# Shaping a nanobody against CDP-paratose 2-epimerase

A tyrosine on a strand of bacterial CDP-paratose 2-epimerase offers a binder both a ring to lean on and a hydroxyl for hydrogen bonding. Everything said here about structures and binding comes from computational prediction, not measurement.

Target: MHEYYNEIVVPEKIQTVFEFFNTPENLQELMPSFMSFKLLTPGKLETKEGAVFDYIVKVFGIPNRWTTYITDYDPPYSFADIQLKGPNSYWHHVHTFKEVDNGTLVSDHIHYILPFGLIGKLGKAVVMGPLINSLFNHRSKVIKDKFGSV

Starting nanobody: EVQVVESGGGLVQPGGSLRLSCAASGFSVPFSDLLVAWYRQAPGNQHERVAIILPLGETRYRDSVKGRFTISRDNAKNTGYLQMNSLKSEDTAVYYCATIPLFFDLGTDKYMYWGQGTQVTVSS

The two are predicted to dock like this:
Amino acid sequence: MHEYYNEIVVPEKIQTVFEFFNTPENLQELMPSFMSFKLLTPGKLETKEGAVFDYIVKVFGIPNRWTTYITDYDPPYSFADIQLKGPNSYWHHVHTFKEVDNGTLVSDHIHYILPFGLIGKLGKAVVMGPLINSLFNHRSKVIKDKFGSV
Amino acid sequence: EVQVVESGGGLVQPGGSLRLSCAASGFSVPFSDLLVAWYRQAPGNQHERVAIILPLGETRYRDSVKGRFTISRDNAKNTGYLQMNSLKSEDTAVYYCATIPLFFDLGTDKYMYWGQGTQVTVSS
Repeated sequence: MHEYYNEIVVPEKIQTVFEFFNTPENLQELMPSFMSFKLLTPGKLETKEGAVFDYIVKVFGIPNRWTTYITDYDPPYSFADIQLKGPNSYWHHVHTFKEVDNGTLVSDHIHYILPFGLIGKLGKAVVMGPLINSLFNHRSKVIKDKFGSV
Repeated sequence: EVQVVESGGGLVQPGGSLRLSCAASGFSVPFSDLLVAWYRQAPGNQHERVAIILPLGETRYRDSVKGRFTISRDNAKNTGYLQMNSLKSEDTAVYYCATIPLFFDLGTDKYMYWGQGTQVTVSS
């Protein structure tokens, strides 16, 4: 089992920051150039405890179906999602938002397990680790562009 | 065929305890790859989630039951549990076990499997 942690402070109110992440349609804005996102669940979506979203994530043009279940929902402080279907054996992502002196601290904490039959440590070091780093580096850049830097 | 069966409900006095059991079978994945949640529904109300346990053992509780209820799982017995202590009249409801398997087909819209429920009544 592997972990990833990232945090960033933005000069914006917690409610505004939470609402951006609480809107599933906004996930497309956060994708780096080697990834794309297409929401498959029809209609207007609402993030809440027990919500389920289906989408396609392309990584270097290779499509992966991904189904997410919202395990936790505590606005405006946190929500969490778990992969029900997707490329990983396990993926649980906790989003946390905390008021700080100069804005909102946005934290991401991921617990994941690579697919069965892969060399986990090598797969993390060579493939998954760099991909997650690139994803969150881009995510941080988009968030700073949208809300400002501190 | 997927089956989810709750048991352990009953009539109990305020302050009493009950232990609910959730037996799950028929999934294409092992029980350890299920999320297990307990929901309850009182007459005239919507279902509300009381507790959930994730495949790796993390637990979450509704604020109104935190400290009184404990969710657990025994993967070897394919069974989830809800230990309910310090029961109050407000806990009276039908309790449902909901199971959510990891790794199900994208083309299916059924990702949550419910049992028939077990009645819990807290009354003097």

Numbered sequentially along each chain, that tyrosine is target Y69. The starting nanobody meets it with L35 in CDR1, Y39 in the framework, and I100 and M112 in CDR3, while CDR2 reaches target T71, D72, Y90 and H92.

## 1. P55F and I100Y

What happens when P55F in CDR2 and I100Y in CDR3 add aromatic rings? Predicted affinity decreases sharply. In the starting design, P55 rests on target Y90, and I100 on target Y69 and L84. The mutant cannot be placed reliably, perhaps because a ring crowds these contacts.

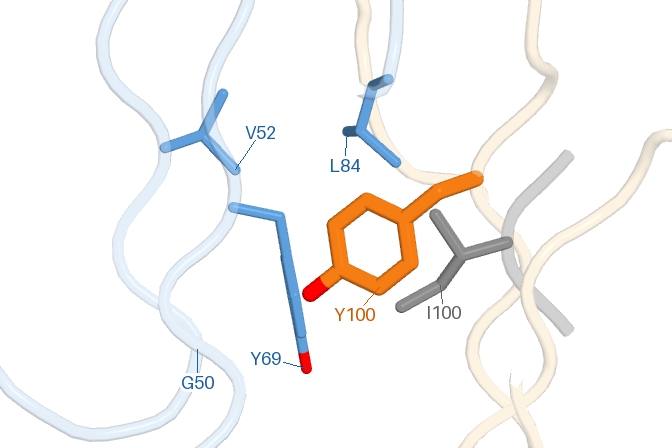
I100Y near target Y69 and L84, with the old side chain gray, the new one orange and target residues blue. The close-ups each come from a single predicted structure, whose polar contacts are dashed; only those that persist from model to model count as bonds in the text.

## 2. L35T and Y111V

How do the smaller side chains of L35T in CDR1 and Y111V in CDR3 fare? They are far inferior by the score. L35 covers target Y69 and I82, and Y111 covers target V52. Losing hydrophobic surface may explain why the mutant finds no dependable binding position.

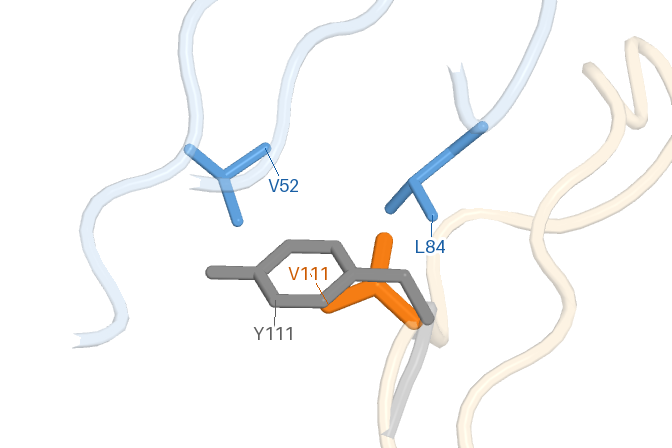
Y111V near target V52 and L84.

## 3. P55D and I100M

What if P55D adds a charge and I100M a flexible side chain? Predicted affinity decreases, and the binding geometry is uncertain. Aspartate may suit target Y90 less than proline does, or methionine may fit target Y69 and L84 less snugly than isoleucine.

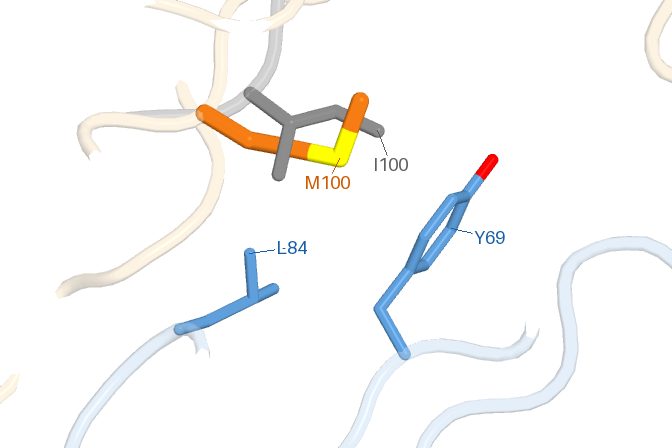
I100M beside target Y69 and L84.

## 4. I52A, L54Y and L56I

How does CDR2 respond to I52A, L54Y and L56I? The mutant is much inferior by the score. Originally, I52 grazes target Y69, L54 lies against target T71 and H92, and L56 against target Y90. With no trustworthy model of the new complex, the cause stays open.

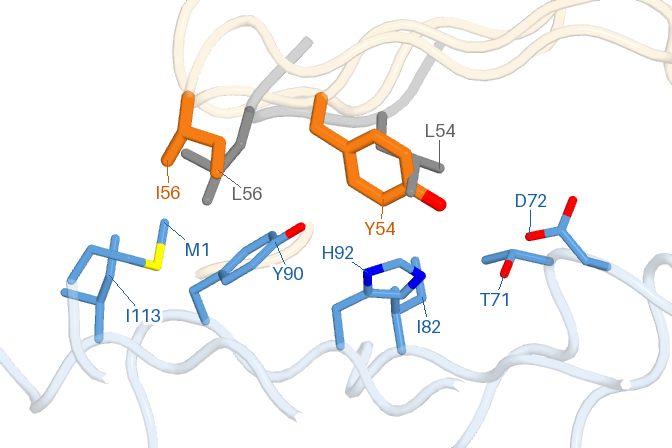
L54Y and L56I near target T71, Y90 and H92.

## 5. R60T

What does R60T, which removes a charge from CDR2, do? Predicted affinity increases, making this the best design so far. Arginine forms a salt bridge with target D72, whereas threonine hydrogen-bonds to it and stays in close contact. The shorter side chain may give up less freedom on binding.

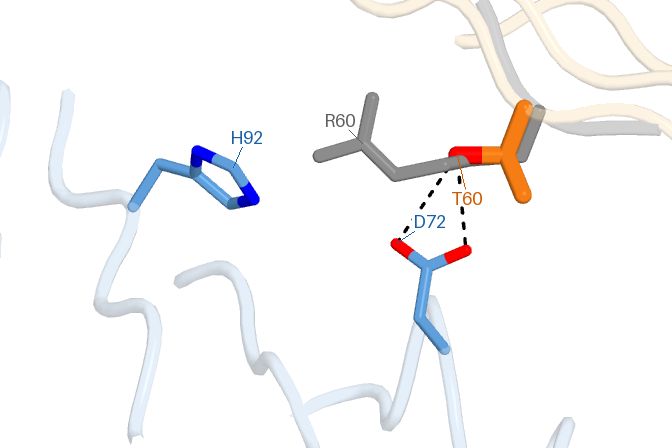
R60T with target D72 and H92.

## 6. F104E

With T60 in place, what follows from F104E in CDR3? The result is inferior by the score, so F104 stays. Its ring lies on target T67 and L84, while glutamate finds no lasting partner.

Elsewhere, binder Y39 and R49 gain hydrogen bonds to target Y69, and R49 also bonds to the target's I70 backbone. However, R49 loses a salt bridge to target D72, and binder L106 leaves target K85. The gains apparently fall short of the losses.

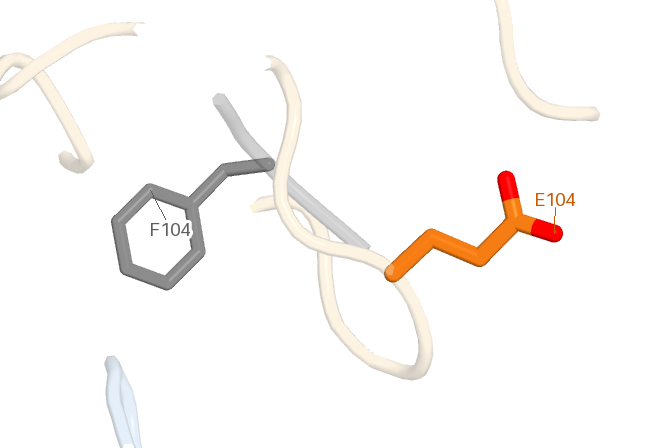
F104E, with the old binder laid onto the new pose.

## 7. L54I and L102V

Do the conservative mutations L54I in CDR2 and L102V in CDR3 matter? Predicted affinity decreases steeply. In the best design so far, L54 touches target H92 and L102 touches target Y90, but the mutant's placement is unresolved. Both replacements branch closer to the backbone, which may spoil the fit.

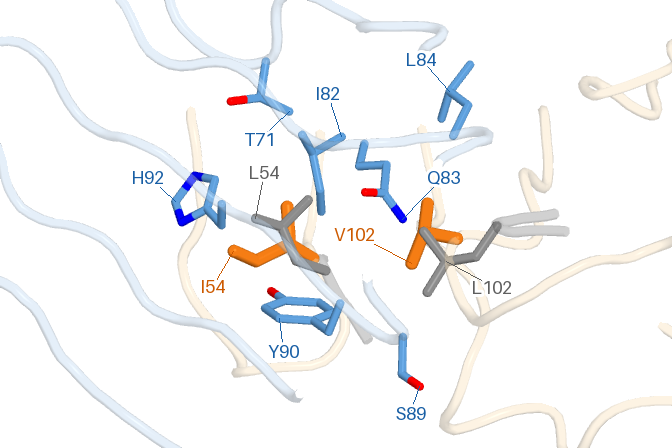
L54I and L102V near target L84, Y90 and H92.

## 8. L54S, T60K and F103E

What about L54S and T60K in CDR2, with F103E in CDR3? By the score, this combination is far inferior, and no convincing complex emerges. It alters the partners of target H92, D72 and S89, respectively. Lysine could in principle pair with that aspartate, but losing the other two hydrophobic side chains may cost more.

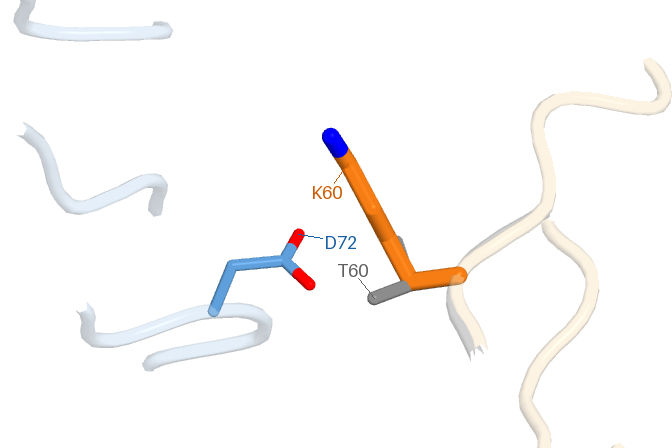
T60K near target D72.

## 9. L106P, T108D and M112Q

How does CDR3 take L106P, T108D and M112Q? Predicted affinity increases, and all three are carried forward. L106 lies against target K85 and M112 against target Y69, yet their replacements only brush those residues. Position 108 has no stable contact before or after. The contacts do not explain the gain, though proline might stiffen the loop helpfully.

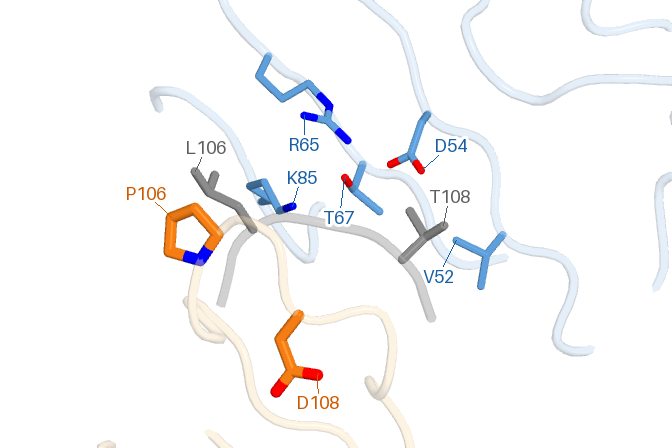
L106P and T108D near target R65, T67 and K85.

## 10. I52V, P101I and Q112V

Where does I52V in CDR2 lead when joined by P101I and Q112V in CDR3? It leads to a large decrease in predicted affinity, with no reliable docking. The old contacts are light: I52 with target Y69 and T71, P101 with target L84, and Q112 with target Y69. A change in loop shape may therefore be responsible.

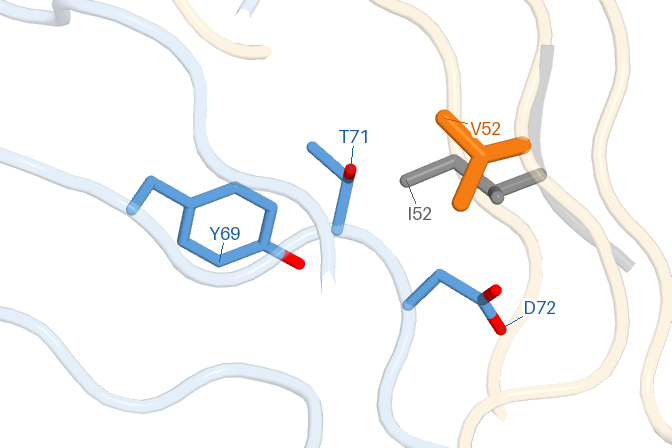
Binder I52V near target Y69, T71 and D72.

## 11. F103N and F104H

What if F103N and F104H make CDR3 more polar? This mutant is superior by the score and becomes the best design so far. N103 keeps the backbone-to-backbone hydrogen bond with target L84 but gives up contact with target S89. Where F104 now presses on target L84 and K85, histidine only skims K85. Neither phenyl ring seems essential, although the lost contacts leave the improvement unexplained.

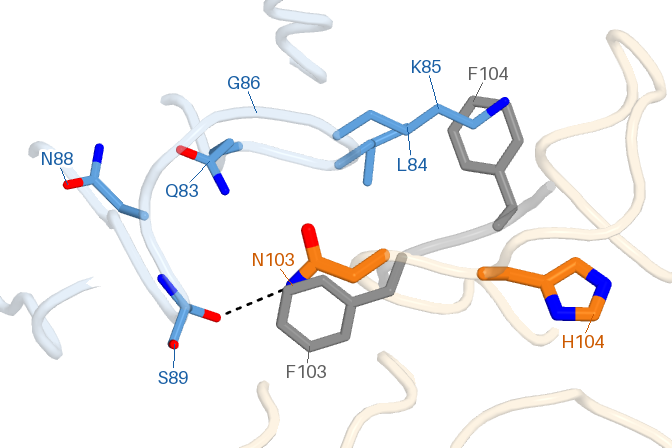
F103N and F104H near target L84, K85 and S89.

## 12. L35F and Q112Y

What do the rings of L35F in CDR1 and Q112Y in CDR3 bring? Predicted affinity decreases greatly. Yet F35 keeps leucine's contacts with target Y69 and I82 and adds target T71 and L84. Y112 both contacts and hydrogen-bonds to target Y69, which glutamine hardly reaches. Crowding or strain is possible, but the contacts alone do not account for the loss.

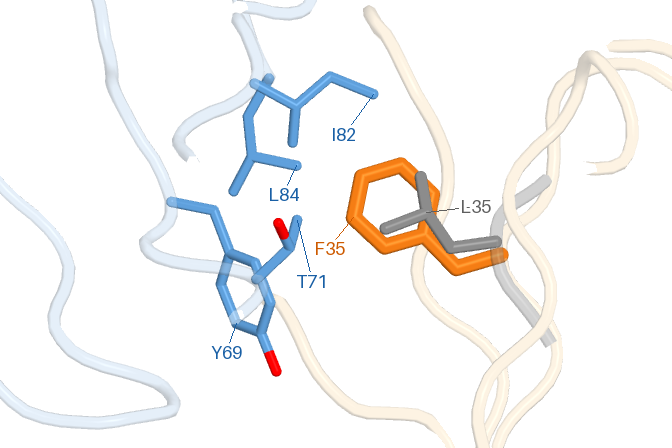
L35F among target Y69, T71, I82 and L84.

## 13. Y111W

Does Y111W, a larger aromatic in CDR3, make a difference? Predicted affinity is essentially unchanged, so Y111 stays. Tryptophan preserves tyrosine's contacts with target V52 and L84 and also reaches target Y69. The position seems to have room for either ring.

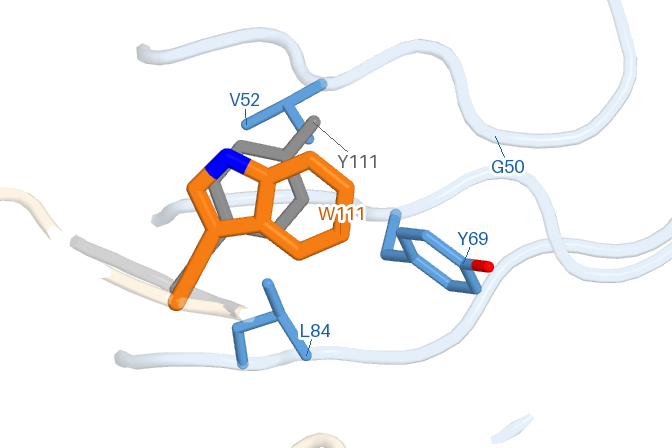
Y111W beside target V52, Y69 and L84.

## 14. L35I, T60R and N103Y

How do L35I, T60R and N103Y, one in each CDR, work together? The mutant is inferior by the score. I35 still meets target Y69 and I82, and Y103 keeps the backbone bond to target L84 while adding contact with target K85. R60 trades the hydrogen bond to target D72 for a salt bridge. That reversal of the favorable R60T is a plausible cause, though not isolated here.

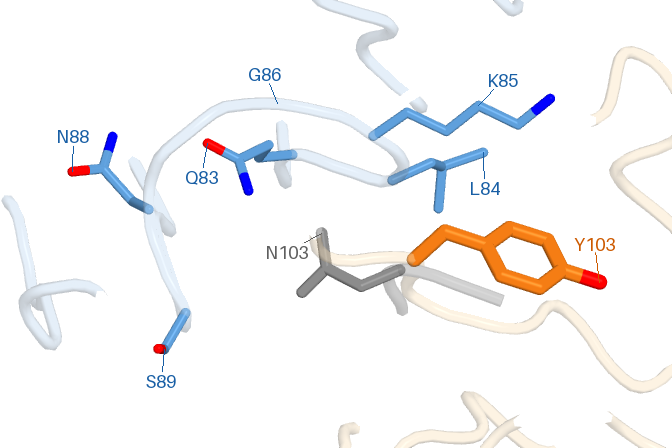
N103Y near target L84, K85 and S89.

## 15. D108S

What comes of removing a CDR3 charge with D108S? The mutant is about level by the score, and D108 is retained. Aspartate has no persistent partner, while S108 hydrogen-bonds through its backbone to target K85. That bond appears to bring little net benefit.

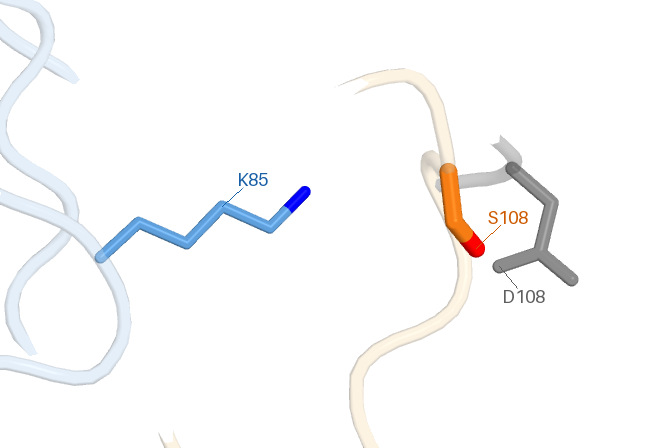
D108S with target K85.

## 16. L56G, T60R and N103F

What results from L56G and T60R in CDR2, plus N103F in CDR3? Predicted affinity decreases markedly, and the bound arrangement is unclear. Beforehand, L56 covers target Y90, T60 bonds to target D72, and N103 to the target's L84 backbone. Since the starting design accommodates both R60 and F103, suspicion falls on glycine, which removes a hydrophobic side chain and may loosen the loop.

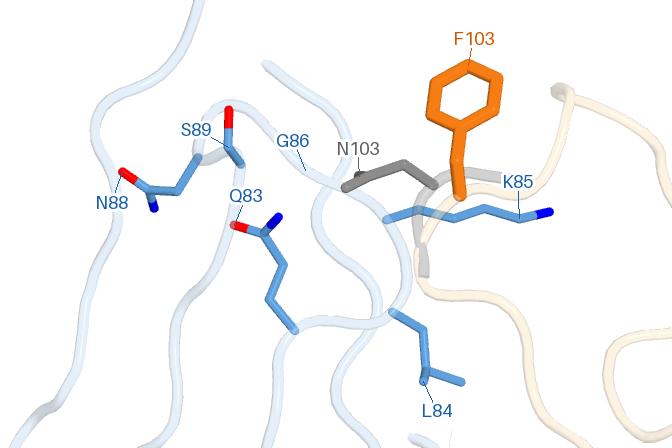
N103F near target L84, K85 and S89.

## What this target wants

The best design overall carries R60T, F103N, F104H, L106P, T108D and M112Q. It is far superior to the start by the score, and its interface is predicted with confidence.

Final nanobody: EVQVVESGGGLVQPGGSLRLSCAASGFSVPFSDLLVAWYRQAPGNQHERVAIILPLGETTYRDSVKGRFTISRDNAKNTGYLQMNSLKSEDTAVYYCATIPLNHDPGDDKYQYWGQGTQVTVSS

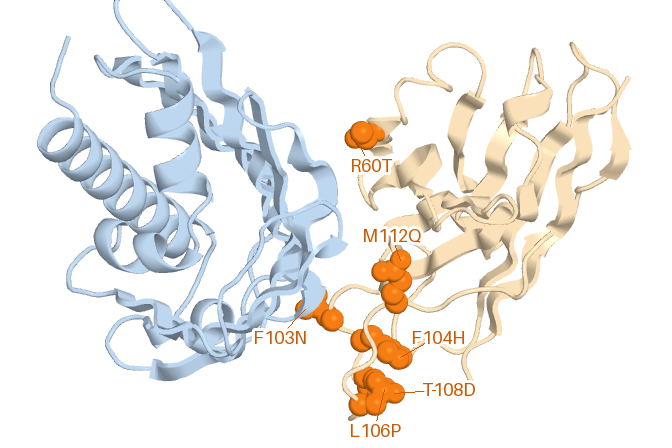
The final complex, with the target pale blue, the binder pale orange and side chains that differ from the start as orange spheres.

The predictions favor aliphatic side chains over the target's strands. Binder L35, I100 and L102 cover the patch formed by target Y69, I82 and L84. Binder P55, L56 and L102 gather around target Y90, and binder L54 meets target T71 and H92. An aromatic at binder position 111, tyrosine or tryptophan, covers target V52 and L84.

Polar contacts complete the modelled interface. Threonine is favored over arginine at binder position 60, facing target D72. Binder R49 forms salt bridges with target E49 and D72, binder E58 hydrogen-bonds to target H92, and the backbone of binder N103 pairs with that of target L84.

The predictions disfavor glutamate at binder position 104, as well as every tested combination that alters L35, L54, P55, L56, I100 or L102, although those mutants do not isolate individual effects. CDR3 positions 103 to 112 offer more room for change, but extra contacts alone are no guarantee of higher predicted affinity.